# Tuning a minibinder against a glutathione peroxidase

The starting design is a 67-residue minibinder that rests two helices against a glutathione peroxidase from Alphaproteobacteria.

Target: MMMRRTLLLALAGLAAAPRTLVAQAAPMSHLSAYAFRFGALNGGDIALADFAGKPILVVNTASQCGYTPQYAGLQALWTRYKDRGLVIIGVPSNDFGGQEPGGAPEIARTAQDDYHVTFPLAAKAAVKGGGAHPFYRWAAAERPREAPRWNFHKYLIGRDGRLKAAFASAVDPSDPGLIVAIETELGA

Starting binder: MSKEERRRKVKKEMYEEFYKRFIKEGKELEKRKKKEGMSDDEFYDKLEELNKRLYKEAKKKYKKRLK

Computed backbone of the complex, before any changes:
Amino acid sequence: MMMRRTLLLALAGLAAAPRTLVAQAAPMSHLSAYAFRFGALNGGDIALADFAGKPILVVNTASQCGYTPQYAGLQALWTRYKDRGLVIIGVPSNDFGGQEPGGAPEIARTAQDDYHVTFPLAAKAAVKGGGAHPFYRWAAAERPREAPRWNFHKYLIGRDGRLKAAFASAVDPSDPGLIVAIETELGA
Amino acid sequence: MSKEERRRKVKKEMYEEFYKRFIKEGKELEKRKKKEGMSDDEFYDKLEELNKRLYKEAKKKYKKRLK
């Protein structure tokens, strides 16, 4: 008598979805600046990868700071160096002293109308602490002692997308050390 | 000149006075930092206090003209 055998168990191996863990997110120390993007002040995105091969000066800004006139010096750097490949990105932030309380129209009025800024401006972002924009969290991990401590701090990204230098808020855009650093990256 | 244009001009004047005072007193604070060996933490605390005070004084001085 033939015994019946249940053949079955059809496939258990159904569909383990391929799990690409976030483990492919590189450790922060292996990322370059090109992993990051900002929202643009007027809508759209500023993807840092779009500037590959160019040095990038990233500056957190505010409209009600005593350093707000540095917009004029940053615009002068932009005018002097943009045709040689310098990129400047202003990142408005309310993180220091609450000195950027307004939205995009008020930010644009200060930077674009009053100081005639023509370099890219990001949408307002956080720049310190665990809630900071991913670029700022990455940069702080790369240089823990040189993270922003006030408005108008500057990060210099080299032509290879690596973080090359940081400059404190009191360092004016006309500072010889800042200019030498920019010239070095433009020549690299 | 419209009332909005006048307020805008007065607000710009207020900010210009605030910036001038901050740059001047901020430079004195930078000199003190270097001379006294002030830590970065203390410097930025004092810089924030300076900014807050000067901004508040400018707003108070221009309050009537900003109406």

The binder's first helix lays Tyr15, Phe18, Tyr19, Phe22 and Ile23 along the target's stretch from Gln64 to Pro69. Its second helix meets the target's Arg149 and Trp150 and reaches across to that same stretch. All structures and outcomes here come from computation, so they are plausible predictions that no experiment has checked.

Each mutant is made from, and compared with, the running best, initially the starting design. Mutated residues belong to the binder, and the partners they touch belong to the target.

## Tyr55Ser

Tyr55, on the second helix, packs against the target's Gln64. Can a small serine stand in for it?

The mutation is expected to hurt badly. The mutant has no reliable docked position, which suggests that a hydroxyl alone cannot replace the ring's broad contact.

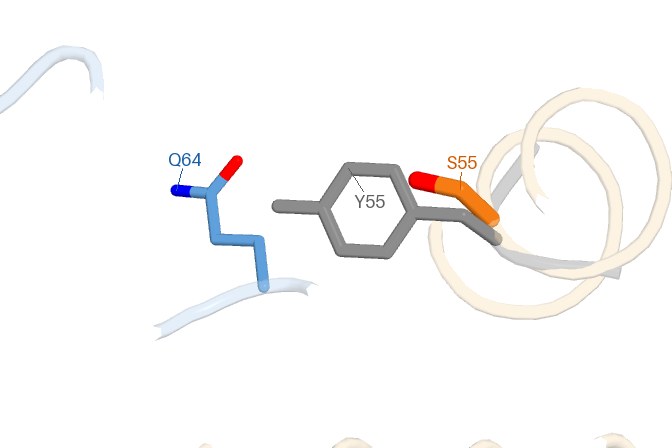
Tyr55Ser beside target Gln64, with the mutant overlaid on the earlier pose, the old side chain gray, the new one orange and target residues blue. Throughout, dashed lines are the polar contacts of just the one model drawn; the discussion ignores those that don't recur across predictions.

## Phe18Leu

Phe18, on the first helix, lies against the target's Cys65 and Gly66. What happens with leucine, another hydrophobic residue?

This is expected to be a much weaker binder, and its placement becomes uncertain. A flat ring probably covers the exposed backbone around glycine better than a branched chain does.

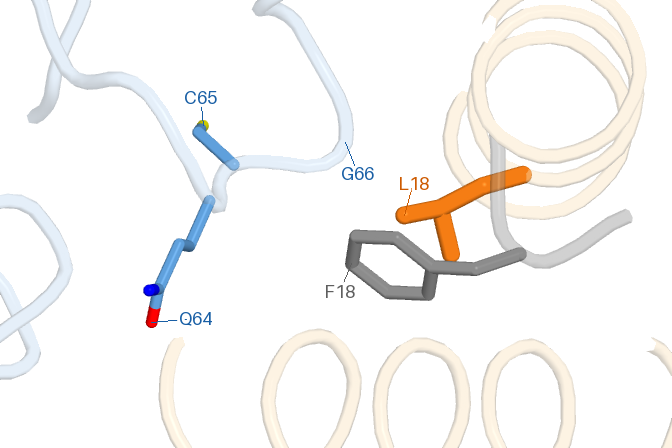
Phe18Leu with target Gln64, Cys65 and Gly66.

## Tyr19Leu

Tyr19, on the first helix, rests on the target's Gly66, Thr68 and Pro69. How does leucine fare here?

It is expected to hurt severely. No dependable pose emerges, so the cause is unclear, though leucine offers neither a ring nor a hydrogen-bonding group.

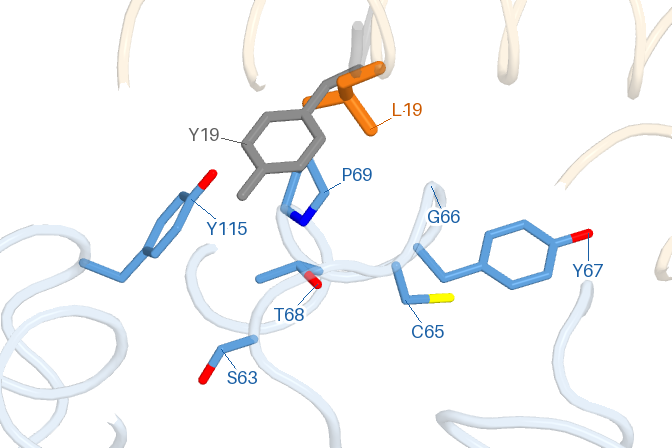
Tyr19Leu with target Ser63, Cys65 through Pro69, and Tyr115.

## Glu30Met

Glu30, late in the first helix, only grazes the target's Tyr67 and Ala170. Does an uncharged methionine make a difference?

Predicted binding stays about the same. Methionine merely brushes Ala170, so the position seems too peripheral to matter.

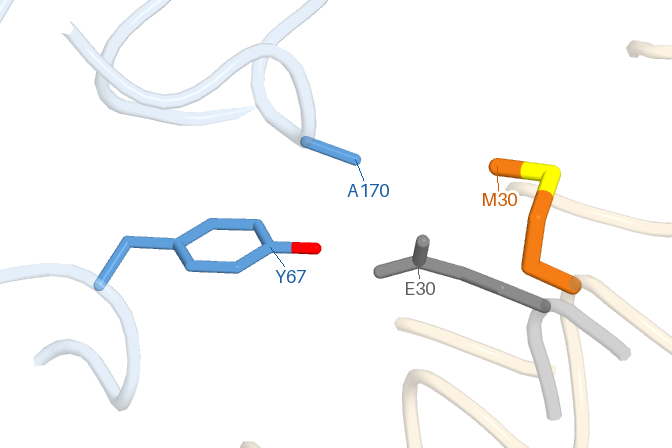
Glu30Met with target Tyr67 and Ala170.

## Tyr19Ser

Tyr19 still covers the target's Gly66, Thr68 and Pro69. What does serine do in its place?

The mutant is expected to be a far stronger binder and becomes the running best. Ser19 hydrogen-bonds to the Gly66 backbone and packs on Pro69. Elsewhere, binder Glu48 gains contact with Gly97, while binder Asn51 packs on Cys65 and hydrogen-bonds to the Gln64 backbone. A small polar residue probably lets the helices settle closer, with a bond that leucine cannot supply.

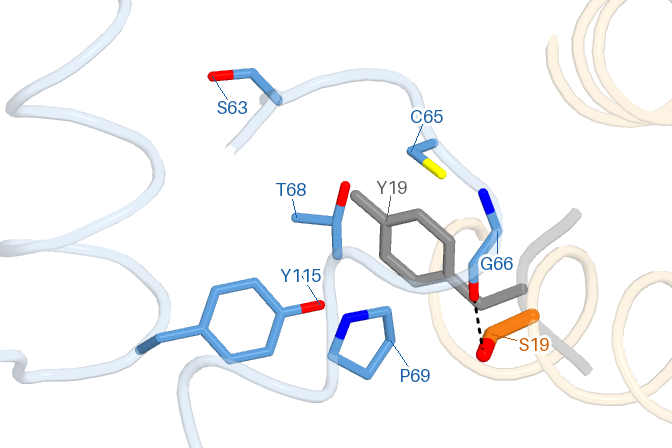
Tyr19Ser with target Ser63, Cys65, Gly66, Thr68, Pro69 and Tyr115.

## Phe18Met

Phe18 now packs on the target's Gln64, Cys65 and Gly66. Can flexible methionine do that job?

The swap is expected to hurt greatly. Met18 only skims those residues. Together with the leucine result, this points to a need for the ring's shape as well as its hydrophobicity.

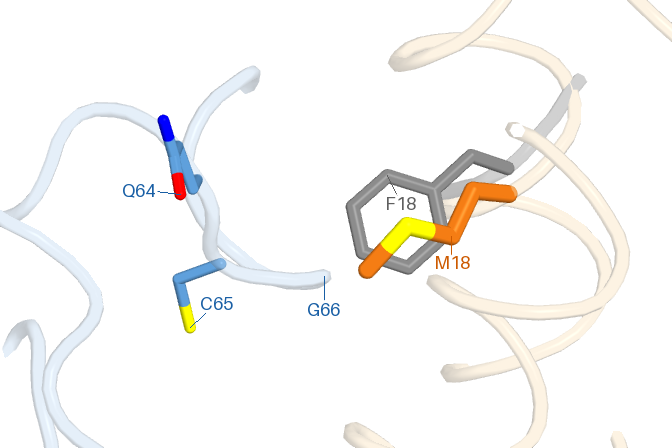
Phe18Met with target Gln64, Cys65 and Gly66.

## Phe22Gly

Phe22, on the first helix, sits against the target's Gly66 and Tyr67. What follows from removing its side chain?

A much weaker binder is expected, with no trustworthy pose. Glycine gives up the aromatic packing and may also loosen the helix.

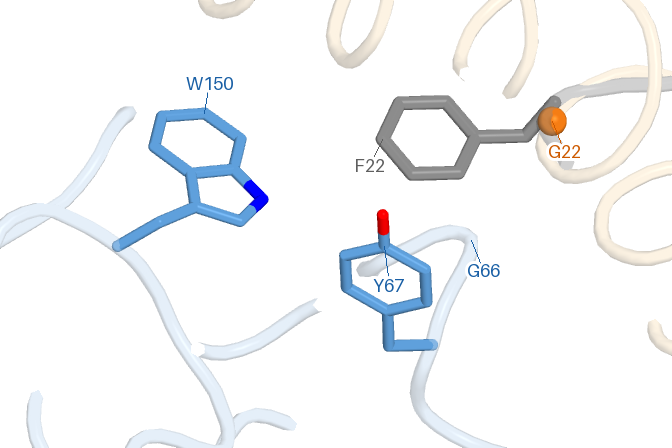
Phe22Gly, overlaid on the earlier pose, with target Gly66, Tyr67 and Trp150.

## Lys11Asn

Lys11, on the first helix, forms a salt bridge with the target's Asp114. How does neutral asparagine compare?

It is expected to help, and this mutant becomes the running best. Asn11 makes only glancing contact with Asp114. Binder Phe22 gains packing on Trp150, while binder Asn51 loses contact with Gln99. The contacts give no clear explanation, but the salt bridge appears dispensable.

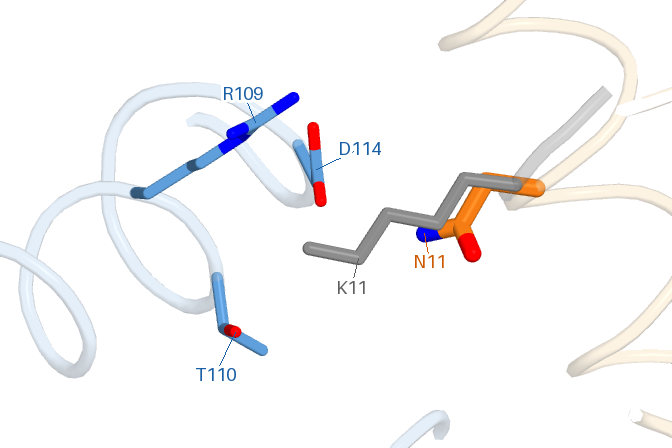
Lys11Asn with target Arg109, Thr110 and Asp114.

## Asp41Arg

Asp41, on the second helix, makes a salt bridge with the target's Arg149. What does reversing its charge do?

The result is expected to be a stronger binder and is carried forward. Arg41 has no lasting target contact. On the first helix, Asn11 gains a hydrogen bond to Asp114 and Tyr15 gains packing on Ser63 and Thr68, although Arg8 loses its salt bridge with Asp114. The benefit may come indirectly, from a shift in how the binder sits.

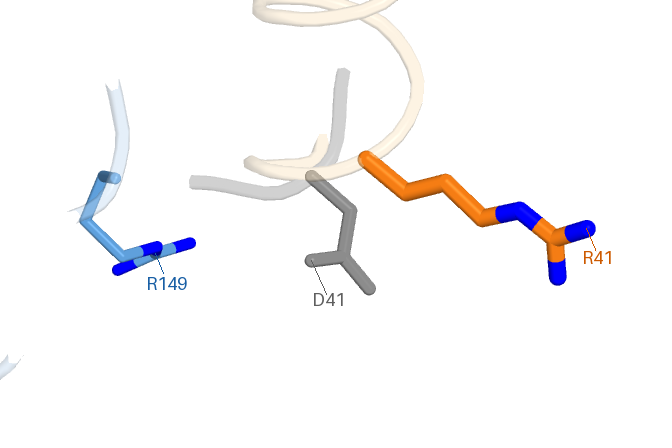
Asp41Arg with target Arg149.

## Tyr15His

Tyr15, on the first helix, hydrogen-bonds to the target's Ser63 backbone and packs on Ser63, Thr68 and Tyr115. Will histidine's ring serve?

The mutation is expected to hurt. His15 only lightly touches Ser63, Gln64, Pro69 and Tyr115. It is probably too short to reproduce tyrosine's hydrogen bond and packing.

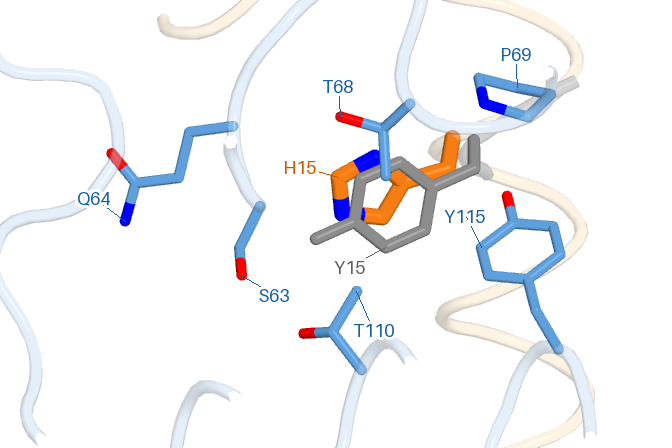
Tyr15His with target Ser63, Gln64, Thr68, Pro69, Thr110 and Tyr115.

## Leu47Ile

Leu47, on the second helix, packs against the target's Trp150. Does its isomer behave any differently?

Isoleucine is expected to make a far weaker binder. It still packs on Trp150, so the contacts do not explain the drop. Branching next to the backbone may fit this helical site poorly.

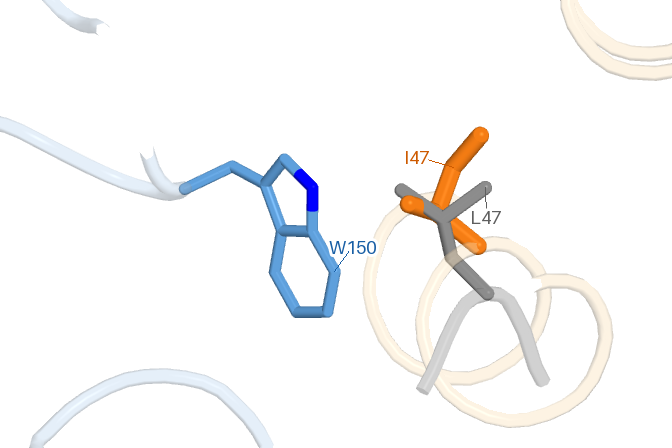
Leu47Ile with target Trp150.

## Lys12Leu

Lys12, on the first helix, has no consistent contact with the target. What does leucine change?

This mutation is expected to help, giving a new running best. Leu12 packs on Asp114 and Tyr115. Binder Arg8 also gains packing on Asp114 and hydrogen bonds to its backbone and to His116. A hydrophobic side chain likely suits the Tyr115 ring and steadies this end of the helix.

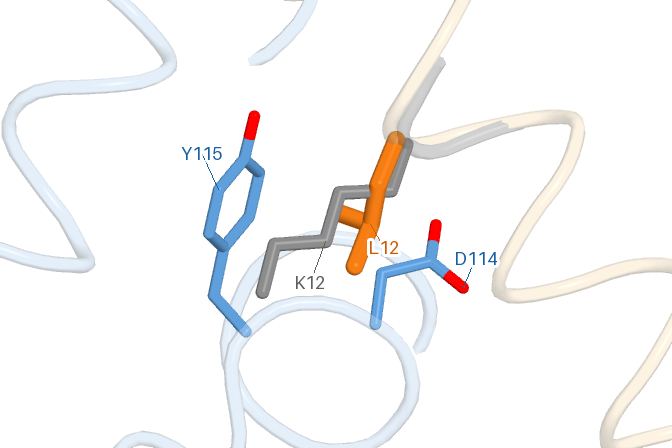
Lys12Leu with target Asp114 and Tyr115.

## Leu47Met

Leu47 still leans on the target's Trp150. How does methionine do there?

No real change in binding is expected, and leucine stays. Met47 keeps the Trp150 contact. Like leucine, it lacks isoleucine's branch beside the backbone, which may be why it is tolerated.

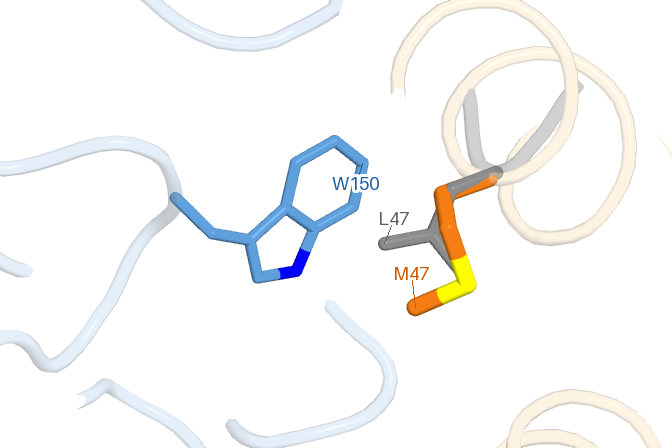
Leu47Met with target Trp150.

## Asp40Phe

In the running best, Asp40 on the second helix forms a salt bridge with the target's Arg149. What if phenylalanine replaces it?

The exchange is expected to hurt a great deal. Phe40 packs on Arg149, but the charge pair is gone, and binder Phe22 and Asn51 both lose contact with Trp150. The salt bridge probably helps hold the binder in position around that tryptophan.

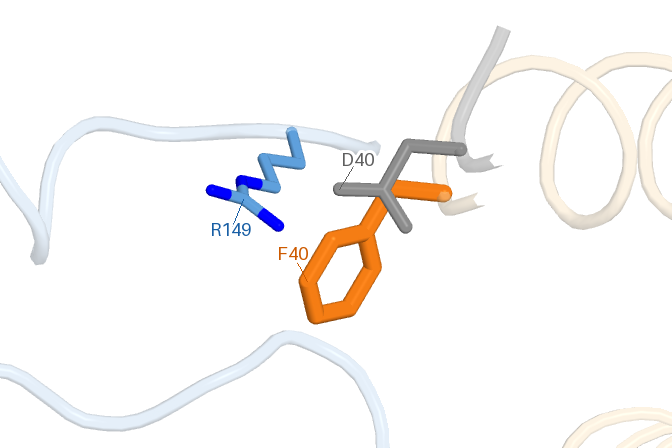
Asp40Phe with target Arg149.

## Glu16Lys

Glu16, on the first helix, just brushes the target's Pro69. Does its charge matter?

Lysine is expected to leave binding much as it was and is not kept. It finds no stable partner, and binder Tyr15 loses packing on Ser63 at little apparent cost.

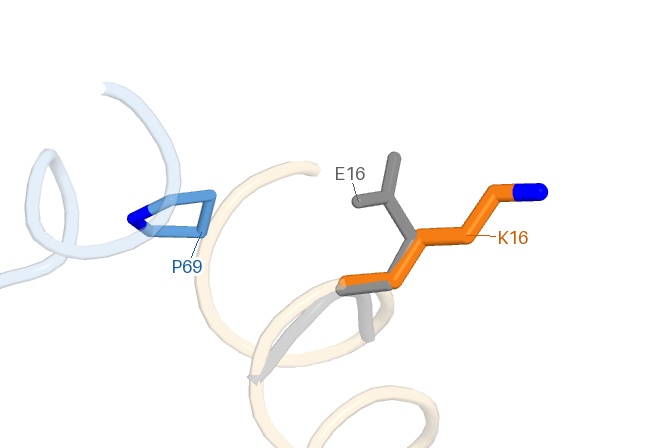
Glu16Lys with target Pro69.

## Glu48Gly

Glu48, on the second helix, packs on the target's Gly97 and Trp150. What is the effect of glycine?

The mutant is expected to bind about equally well, so the running best stands. Gly48 only grazes Gln99 and Trp150. Binder Tyr15 loses packing on Ser63, and binder Phe22 and Asn51 lose it on Trp150. Why these losses cost so little is unclear, and it cautions against blaming Asp40Phe's result on Trp150 contacts alone.

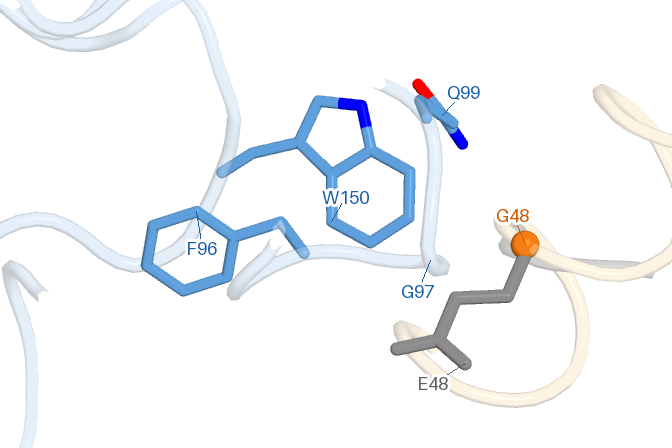
Glu48Gly with target Phe96, Gly97, Gln99 and Trp150.

## Arg7Tyr

Arg7, early in the first helix, lies near the target's similarly charged Arg109. What comes of substituting tyrosine?

The effect is expected to be roughly neutral, and arginine remains. Tyr7 makes no persistent contact. Any repulsion was probably mild, since exposed arginines can swing apart.

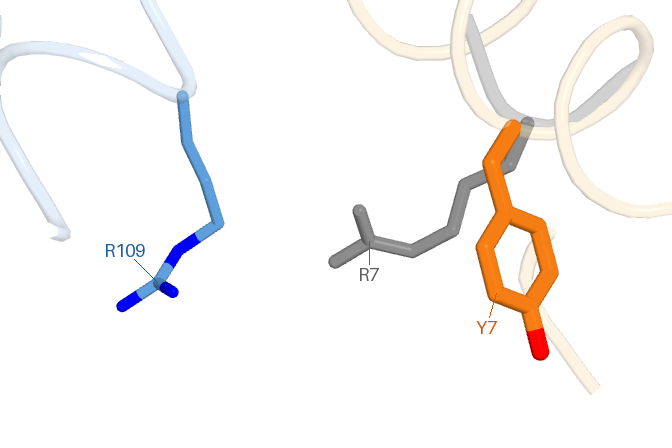
Arg7Tyr with target Arg109.

## Tyr15Trp

Tyr15 hydrogen-bonds to the target's Ser63 backbone and now packs on Ser63, Thr68, Thr110 and Tyr115. How does a larger ring fare?

Tryptophan is expected to hurt sharply. It packs on Ser63, Gln64 and Thr68 but lacks the hydrogen bond and the contacts with Thr110 and Tyr115. Binder Phe18 also loses Gln64, and binder Phe22 loses Trp150. With histidine also worse, the site seems to suit tyrosine's particular length and hydroxyl.

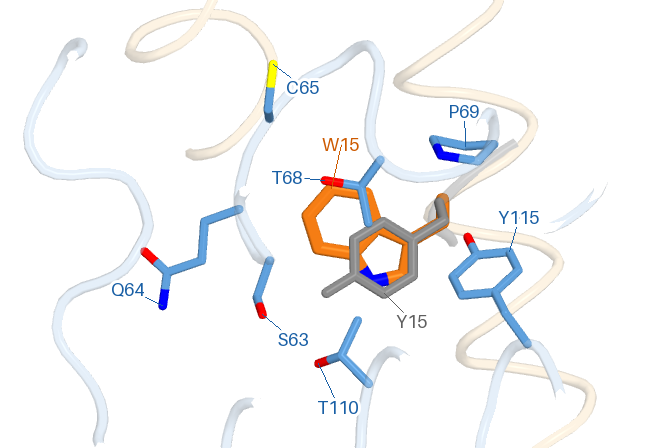
Tyr15Trp with target Ser63, Gln64, Cys65, Thr68, Pro69, Thr110 and Tyr115.

## The overall best

The best design is Lys11Asn/Lys12Leu/Tyr19Ser/Asp41Arg. It is expected to be a far stronger binder than the start, and its interface is predicted with confidence.

Final binder: MSKEERRRKVNLEMYEEFSKRFIKEGKELEKRKKKEGMSDREFYDKLEELNKRLYKEAKKKYKKRLK

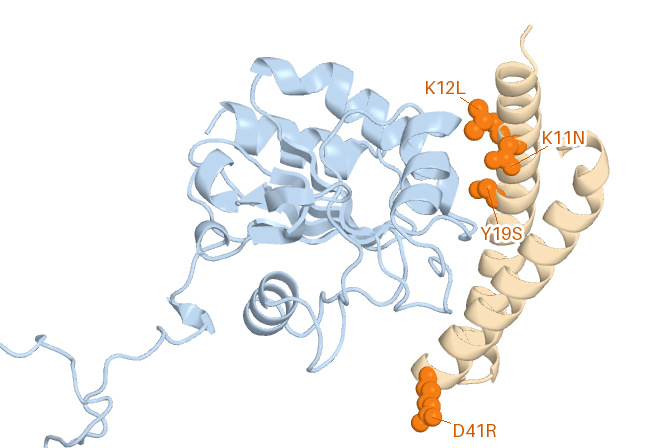
The final complex, with the target pale blue, the binder pale orange and the side chains that differ from the start as orange spheres.

## What this target wants from a binder

The predictions favor aromatic cover over the target's Ser63 to Tyr67 stretch, supplied by binder Tyr15, Phe18, Phe22 and Tyr55. They also favor hydrogen bonds to that stretch's backbone, from binder Tyr15, Ser19 and Asn51, although Asn51 was never varied. Position 19 does best with small, polar serine.

At the target's Trp150, leucine or methionine suits binder position 47, and the neighboring Arg149 favors an acidic partner at position 40. Near the target's Asp114 and Tyr115, the preferred binder residues are neutral asparagine at 11 and hydrophobic leucine at 12. Arginine is favored over aspartate at 41, apparently indirectly, while positions 7, 16, 30 and 48 tolerate the substitutions tried.

The predictions argue against removing the rings at binder positions 18, 22 and 55, resizing the ring at 15, and placing leucine at 19, isoleucine at 47 or phenylalanine at 40.